Designing a minibinder against small ubiquitin-related modifier

Our target is small ubiquitin-related modifier.

Target sequence: MKCSEEKDCLTYTWQRFDFEGVKTENNEHINLKVAGQDGSVVQFKIKRHTPLSKLMKAYCERQGLSMRQIRFRFDGQPINETDTPSQLEMEDEDTIDVFQQQTGGSLL

Starting binder: SMERRAELYVRAYNTLRSIYDDYGMDMSVIRELRRRIMGAEFREARNLILSTLERIRGQVLSSEVQEVRDILDQAQ

A model of the two together, with the target as the first chain:
């Protein structure tokens, strides 16, 4: 079968590939606050099943910090690389605390 | 080929949509991108992707930005 226009030729392509439309917002996301010792707060919205290492890396990139210089805690417990909000039973608007790994001059 | 080019733009769209979904960002630009690709407006789709990547730089991981850029490079 020969196509008459570019978009007509691509109809088959759209059907074969995962070319989904944008879904309406669902409730898989939660809002989390990342609180620094300086009183700063950065908010992230992530899925309940997304590893928190992604949030921690994004925070470091945005703040210009190194993962080696800080630690992340939730309810006083260290957050492991593979932990998810679901596994730690986080709820919307929960806070993650950021602490300096080293005393005196970790960012200098 | 046109089919390969369309496939690469669909991959770039799906990657960027997934990034937007992961961060809960406003999907209006993603809907616009989809319309451009479906209409075979690949030059406009490329420009929209590039401008979008510049806007979200610093809000998403740099590796995520680069992943989309790599797909675009293949679609030339």
């Amino acid at each position: 079968m020969k196509c008459s226009e570019e978009k007509d030729c691509l109809t088959y392509t759209w059907q074969r590939f995962d070319f989904e439309g944008v879904k309406t917002e669902n409730n898989e996301h939660i809002n989390l606050k990342v609180a620094g010792q300086d009183g700063s707060v950065v908010q992230f919205k992530i899925k309940r099943h997304t590893p928190l290492s992604k949030l921690m890396k994004a925070y470091c990139e945005r703040q210009g910090l190194s993962m080696r210089q800080i630690r992340f805690r939730f309810d006083g417990q260290p957050i492991n690389e593979t932990d998810t909000p679901s596994q730690l039973e986080m709820e919307d608007e929960d806070t993650i605390d950021v602490f300096q790994q080293q005393t005196g001059g970790s960012l200098l | 080929s046109m089919e390969r080019r369309a496939e690469l733009y669909v991959r770039a769209y799906n990657t960027l949509r997934s990034i937007y979904d992961d961060y809960g960002m406003d999907m209006s630009v993603i809907r616009e991108l989809r319309r451009r690709i479906m209409g075979a407006e690949f030059r406009e789709a490329r420009n929209l992707i590039l401008s979008t990547l510049e806007r979200i730089r610093g809000q998403v991981l740099s590796s995520e930005v680069q992943e989309v850029r790599d797909i675009l490079d293949q679609a030339q």

Every structure and outcome we discuss is a computed prediction, plausible but untested by experiment.

1. We begin with lysine in place of Met38 and glycine in place of Leu61, both in binder loops. The starting design has no reliable placement on the target, so we cannot say what either touches. With these mutations, the complex is predicted to form less readily. The variant's placement is also uncertain, leaving no contacts to explain the result. The starting design remains our reference, the best design so far.

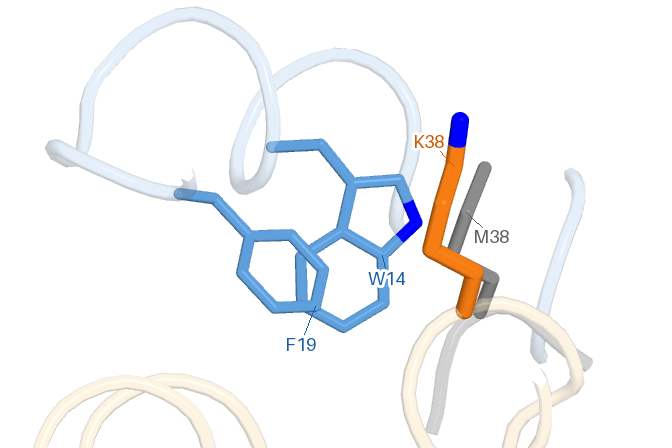
Lysine in place of Met38, with the old side chain gray, the new one orange, and target Trp14 and Phe19 blue. These views use one predicted model apiece and draw its polar contacts as dashes; the discussion ignores those that don't recur across predictions.

2. Next come leucine in place of Tyr23, in the binder's first helix, and histidine in place of Arg31, in its second. Their original partners are likewise unknown. When this pair is modeled, the complex is destabilized. No dependable binding arrangement emerges to tell us why, and we keep neither.

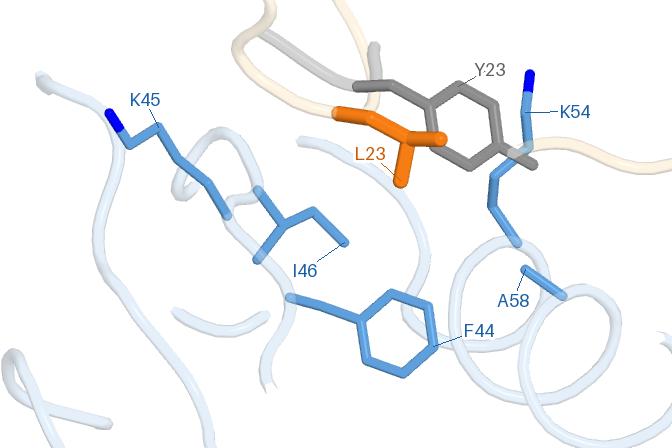
Leucine in place of Tyr23, with target Phe44, Ile46, Lys54 and Ala58.

3. Now take histidine in place of Arg17, in the first helix, and lysine in place of Gly24, in the following loop, again with no known contacts. Predicted binding is lower. The docking stays too uncertain to interpret, and the reference stands.

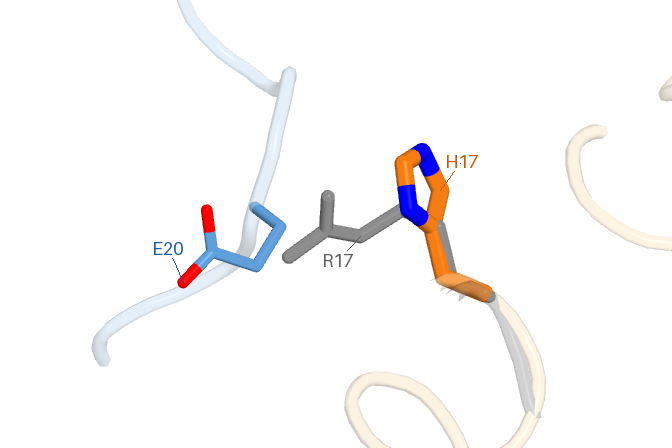
Histidine in place of Arg17, with target Glu20 and the old binder overlaid on the new pose.

4. This variant has valine in place of Ile30, in the second helix, and proline in place of Met38, in the loop beyond, neither with an established partner. The computed verdict is an improved binder. We now have a credible complex, with Pro38 against target Trp14 and Val30 making no consistent contact. Proline may stiffen the loop while offering its ring to the tryptophan, but we cannot separate the two mutations. Both enter the reference.

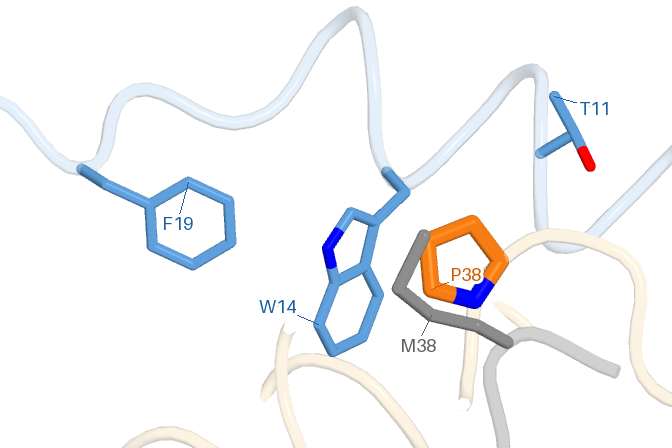
Proline in place of Met38, with target Thr11, Trp14 and Phe19.

5. Consider serine in place of Glu41 and tyrosine in place of Phe42. Glu41, in a loop, lies near the target's similarly charged Glu6. Phe42, in the third helix, rests on target Glu6 and Leu10, with a backbone hydrogen bond to Glu6. In silico, the pair should raise affinity greatly. Ser41 grazes target Lys7 and Leu10, and Tyr42 keeps the packing without the hydrogen bond. Elsewhere, binder Arg17 gains a hydrogen bond to the backbone of target Phe19, while binder Glu7 leaves target Thr13 and Arg16. Relief of charge repulsion may contribute, though it is not tested alone. We carry both mutations forward.

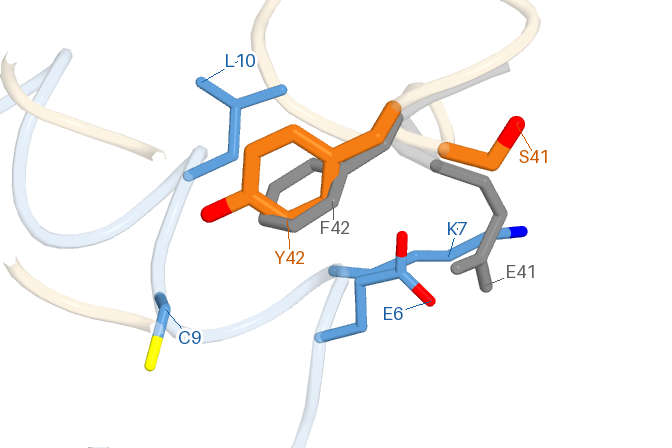
Tyrosine in place of Phe42 and serine in place of Glu41, with target Glu6, Lys7, Cys9 and Leu10.

6. Here we have phenylalanine in place of Tyr42, which lies against target Glu6 and Leu10. If the binder takes this mutation, the complex is expected to form far less readily. Phe42 keeps both neighbors and regains the backbone hydrogen bond to Glu6, but binder Arg17 loses its bond to target Phe19. So the tyrosine hydroxyl matters, perhaps by influencing how the whole binder sits, since the local contacts do not explain it. Tyr42 stays.

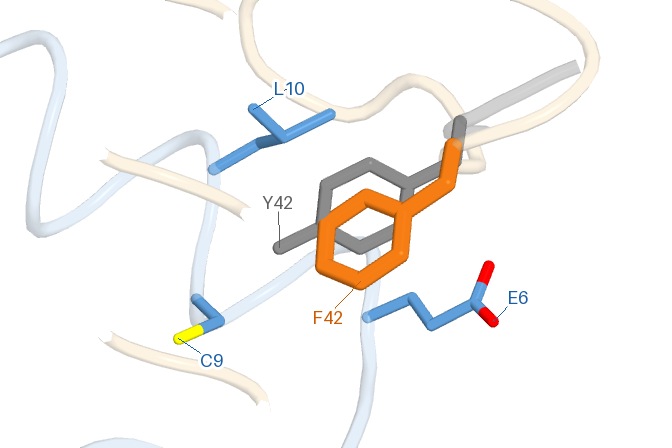
Phenylalanine in place of Tyr42, with target Glu6, Cys9 and Leu10.

7. We turn to leucine in place of Ala6 and isoleucine in place of Ala40. Ala6, in the first helix, nestles against target Leu10 and Thr13, while Ala40, in a loop, brushes target Lys7 and Leu10. The modeled complex is strongly destabilized, and the binder no longer has a clear placement. Possibly one or both larger side chains crowd target Leu10. We retain the alanines.

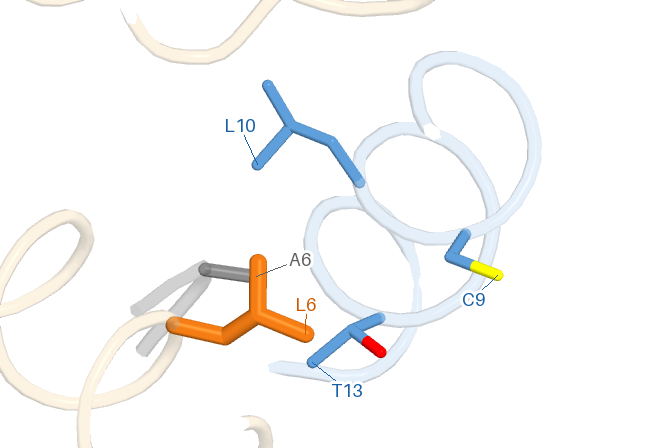
Leucine in place of Ala6, with target Cys9, Leu10 and Thr13.

8. This time it is aspartate in place of Asn14 and leucine in place of Glu64. Asn14, in the first helix, touches target Phe19, and Glu64, in the fourth, forms a salt bridge with target Lys54. Computed binding is much lower, and the docking becomes uncertain. A charge beside an aromatic ring, the missing salt bridge, or both could be responsible. The reference is unchanged.

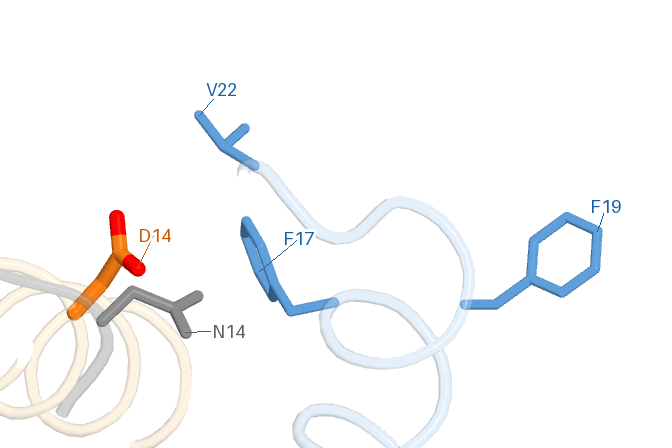
Aspartate in place of Asn14, with target Phe17, Phe19 and Val22.

9. Now we put tryptophan in place of Tyr23, which leans on target Lys54. The predicted verdict is a much improved binder. Trp23 keeps that contact and also reaches target Phe44, Ile46 and Ala58. Its larger ring probably fills a hydrophobic groove between the target's strand and helix. This variant becomes the reference.

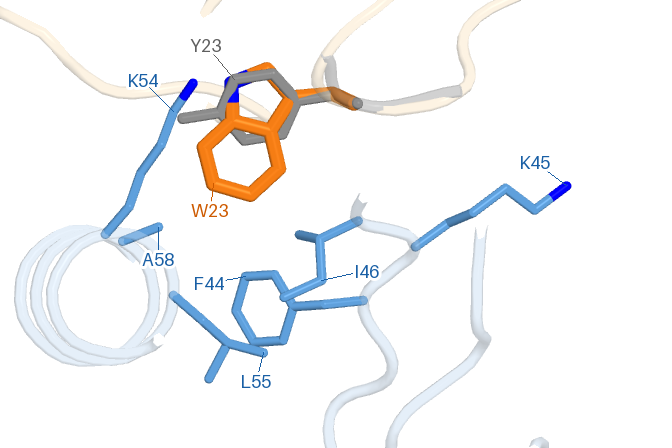
Tryptophan in place of Tyr23, with target Phe44, Ile46, Lys54 and Ala58.

10. One residue along, we try alanine in place of Gly24, which only skims target His29 and Lys45. In silico, this should lower affinity sharply. Ala24 presses against both residues, so added contact is not necessarily helpful. The loop may lack room for a methyl group, or need a backbone shape that glycine adopts most easily. We keep glycine.

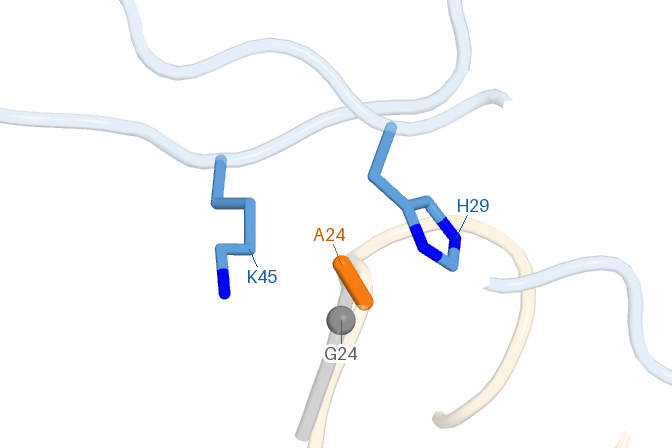
Alanine in place of Gly24, with target His29 and Lys45.

11. Next is leucine in place of both Tyr13 and Gly24. Tyr13, in the first helix, meets target Trp14 and Phe19, while Gly24 lightly touches target His29 and Lys45. The complex is predicted to form far less readily. Leu13 contacts target Trp14 and Phe17, and Leu24 spreads across target His29, Lys45, Ile46 and Lys47. Other contacts shift, with binder Val10 and Asn14 both leaving target Phe19. Losing glycine may suffice to explain this, so the cost of Leu13 is unknown. Neither is kept.

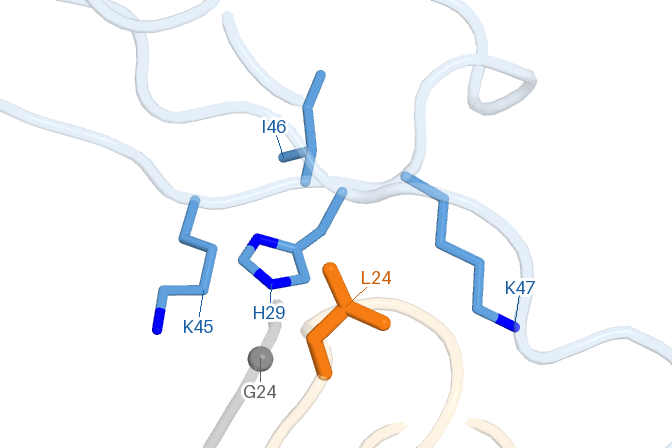
Leucine in place of Gly24, with target His29, Lys45, Ile46 and Lys47.

12. In the second helix, we put valine in place of Ile37, which sits against target Leu10 and Trp14. When this is modeled, the complex is essentially unaffected. Val37 has the same partners, although binder Asp21 stops packing against target Thr24. A smaller branched side chain apparently serves here, but the reference keeps isoleucine.

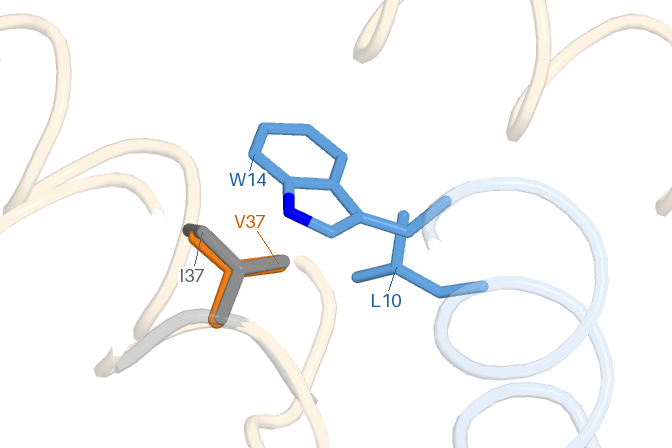
Valine in place of Ile37, with target Leu10 and Trp14.

13. In the first helix, take alanine in place of Val10 and tyrosine in place of Arg17. Val10 touches target Trp14, Phe17 and Phe19, and Arg17 hydrogen bonds to that last residue's backbone. Predicted binding is about steady. Ala10 keeps the aromatic neighbors, while Tyr17 lies on target Gly21 and Val22. Among other shifts, binder Glu3 reaches target Cys9, and binder Arg5 loses its salt bridge to target Glu6. Gains and losses may cancel, and the reference stands.

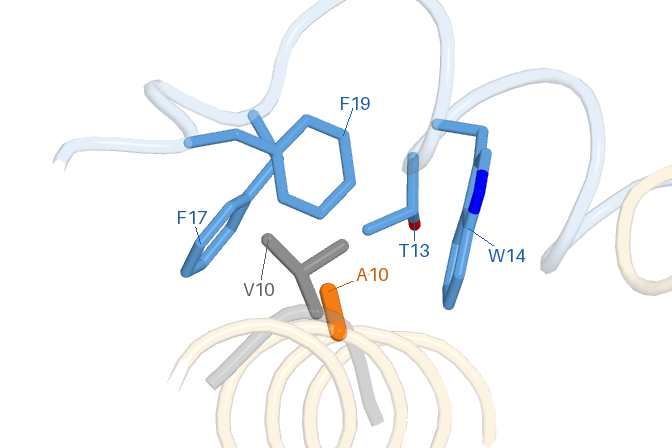
Alanine in place of Val10, with target Thr13, Trp14, Phe17 and Phe19.

14. In the loops, we try glutamine in place of Gly24, beside target His29 and Lys45, and aspartate in place of Gly39, whose backbone hydrogen bonds to target Thr11. The computed verdict is a greatly impaired binder. Gln24 presses on its neighbors, and Asp39 has no lasting contact. New links from binder Pro38 to target Thr11 and binder Asp22 to target Lys47 evidently do not compensate. Replacing Gly24 is again a likely cause, though Asp39 may contribute. Both glycines stay.

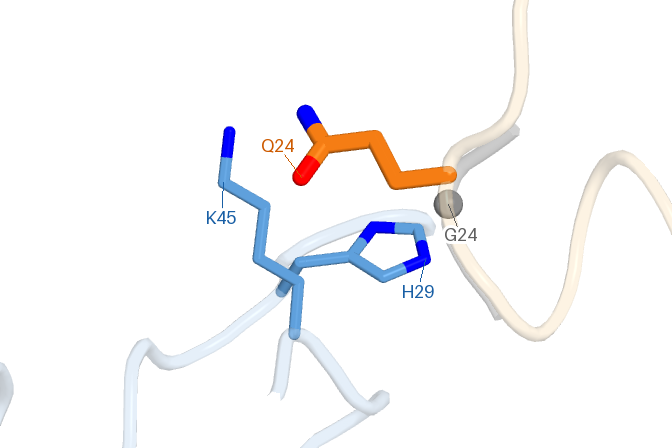
Glutamine in place of Gly24, with target His29 and Lys45.

15. Consider methionine in place of Gln59 and tryptophan in place of Leu61, in the loop before the fourth helix. Gln59 grazes target Arg62, and Leu61 rests on target Lys54, Lys57 and Ala58. In silico, the pair should lower affinity substantially. Met59 remains peripheral, while Trp61 keeps leucine's partners and adds a hydrogen bond to the Lys54 backbone. However, binder Asn14 and Arg17 lose contacts with target Phe19, and binder Asp21 loses packing against target Thr24. The bulky ring may shift the binder, though neither mutation is isolated. We keep neither.

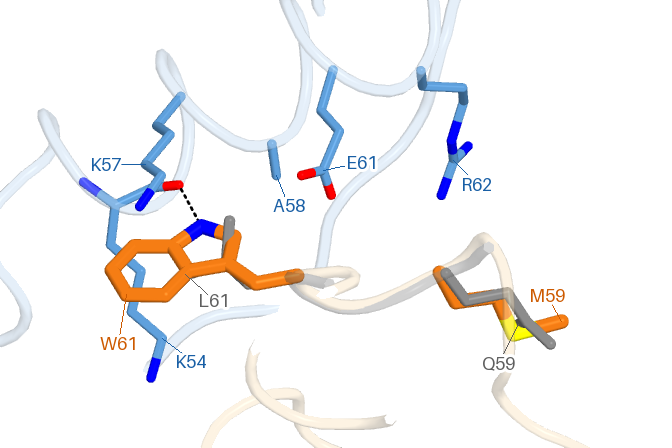
Tryptophan in place of Leu61 and methionine in place of Gln59, with target Lys54, Lys57, Ala58 and Arg62.

16. Now take glycine in place of Ser41, a loop residue just brushing target Lys7 and Leu10. The complex is expected to form about as readily. Gly41 makes the same faint contacts, while binder Asp21 loses its packing on target Thr24. The serine side chain seems dispensable, but with no clear gain it stays.

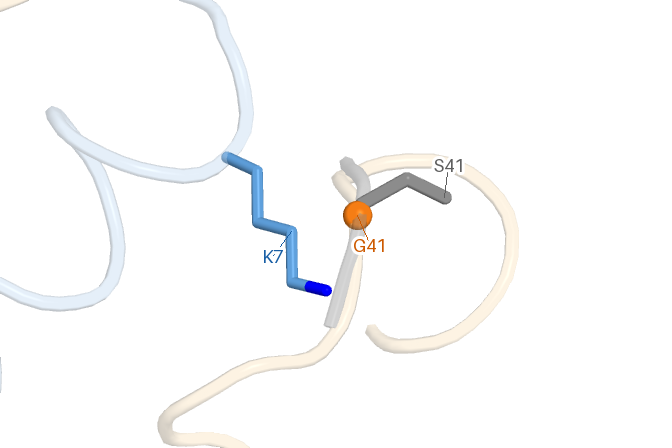
Glycine in place of Ser41, with target Lys7.

The best design is variant 9, which carries Trp23, Val30, Pro38, Ser41 and Tyr42. It is predicted to bind far better than the start, through a confidently modeled interface.

Final binder: SMERRAELYVRAYNTLRSIYDDWGMDMSVVRELRRRIPGASYREARNLILSTLERIRGQVLSSEVQEVRDILDQAQ

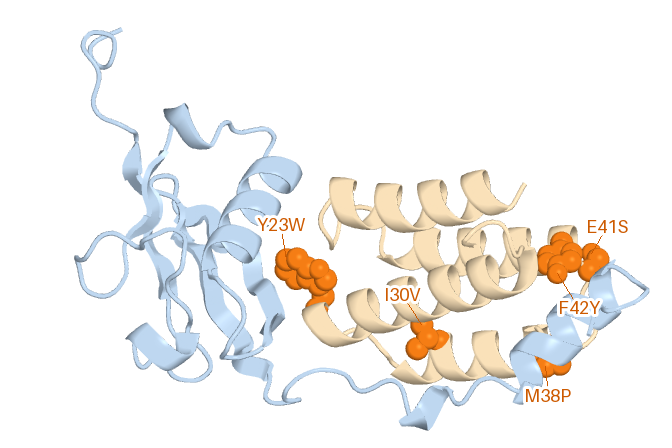
The final complex, with the target pale blue, the binder pale orange, and side chains that differ from the start as orange spheres.

So what does this target want? The predictions most clearly favor tryptophan at binder position 23, reaching target Phe44, Ile46 and Ala58, glycine at 24, and tyrosine at 42, against target Glu6 and Leu10. They also favor largely nonpolar cover for target Leu10, Trp14, Phe17 and Phe19, supplied by binder residues including Ala6, Val10, Tyr13, Ile37 and Pro38. Around these patches, the modeled charges are complementary: binder Asp21, Asp22 and Glu64 meet target Lys47 and Lys54, while binder Arg5 and Arg34 meet target Glu6 and Glu20.

On the binder, valine at 37 and glycine at 41 appear tolerated. The predictions argue against replacing Gly24 or removing the Tyr42 hydroxyl. More tentatively, because the evidence comes from paired mutations, they disfavor extra bulk at 6, 40 and 61, negative charge at 14, 39 and 41, and the loss of Glu64.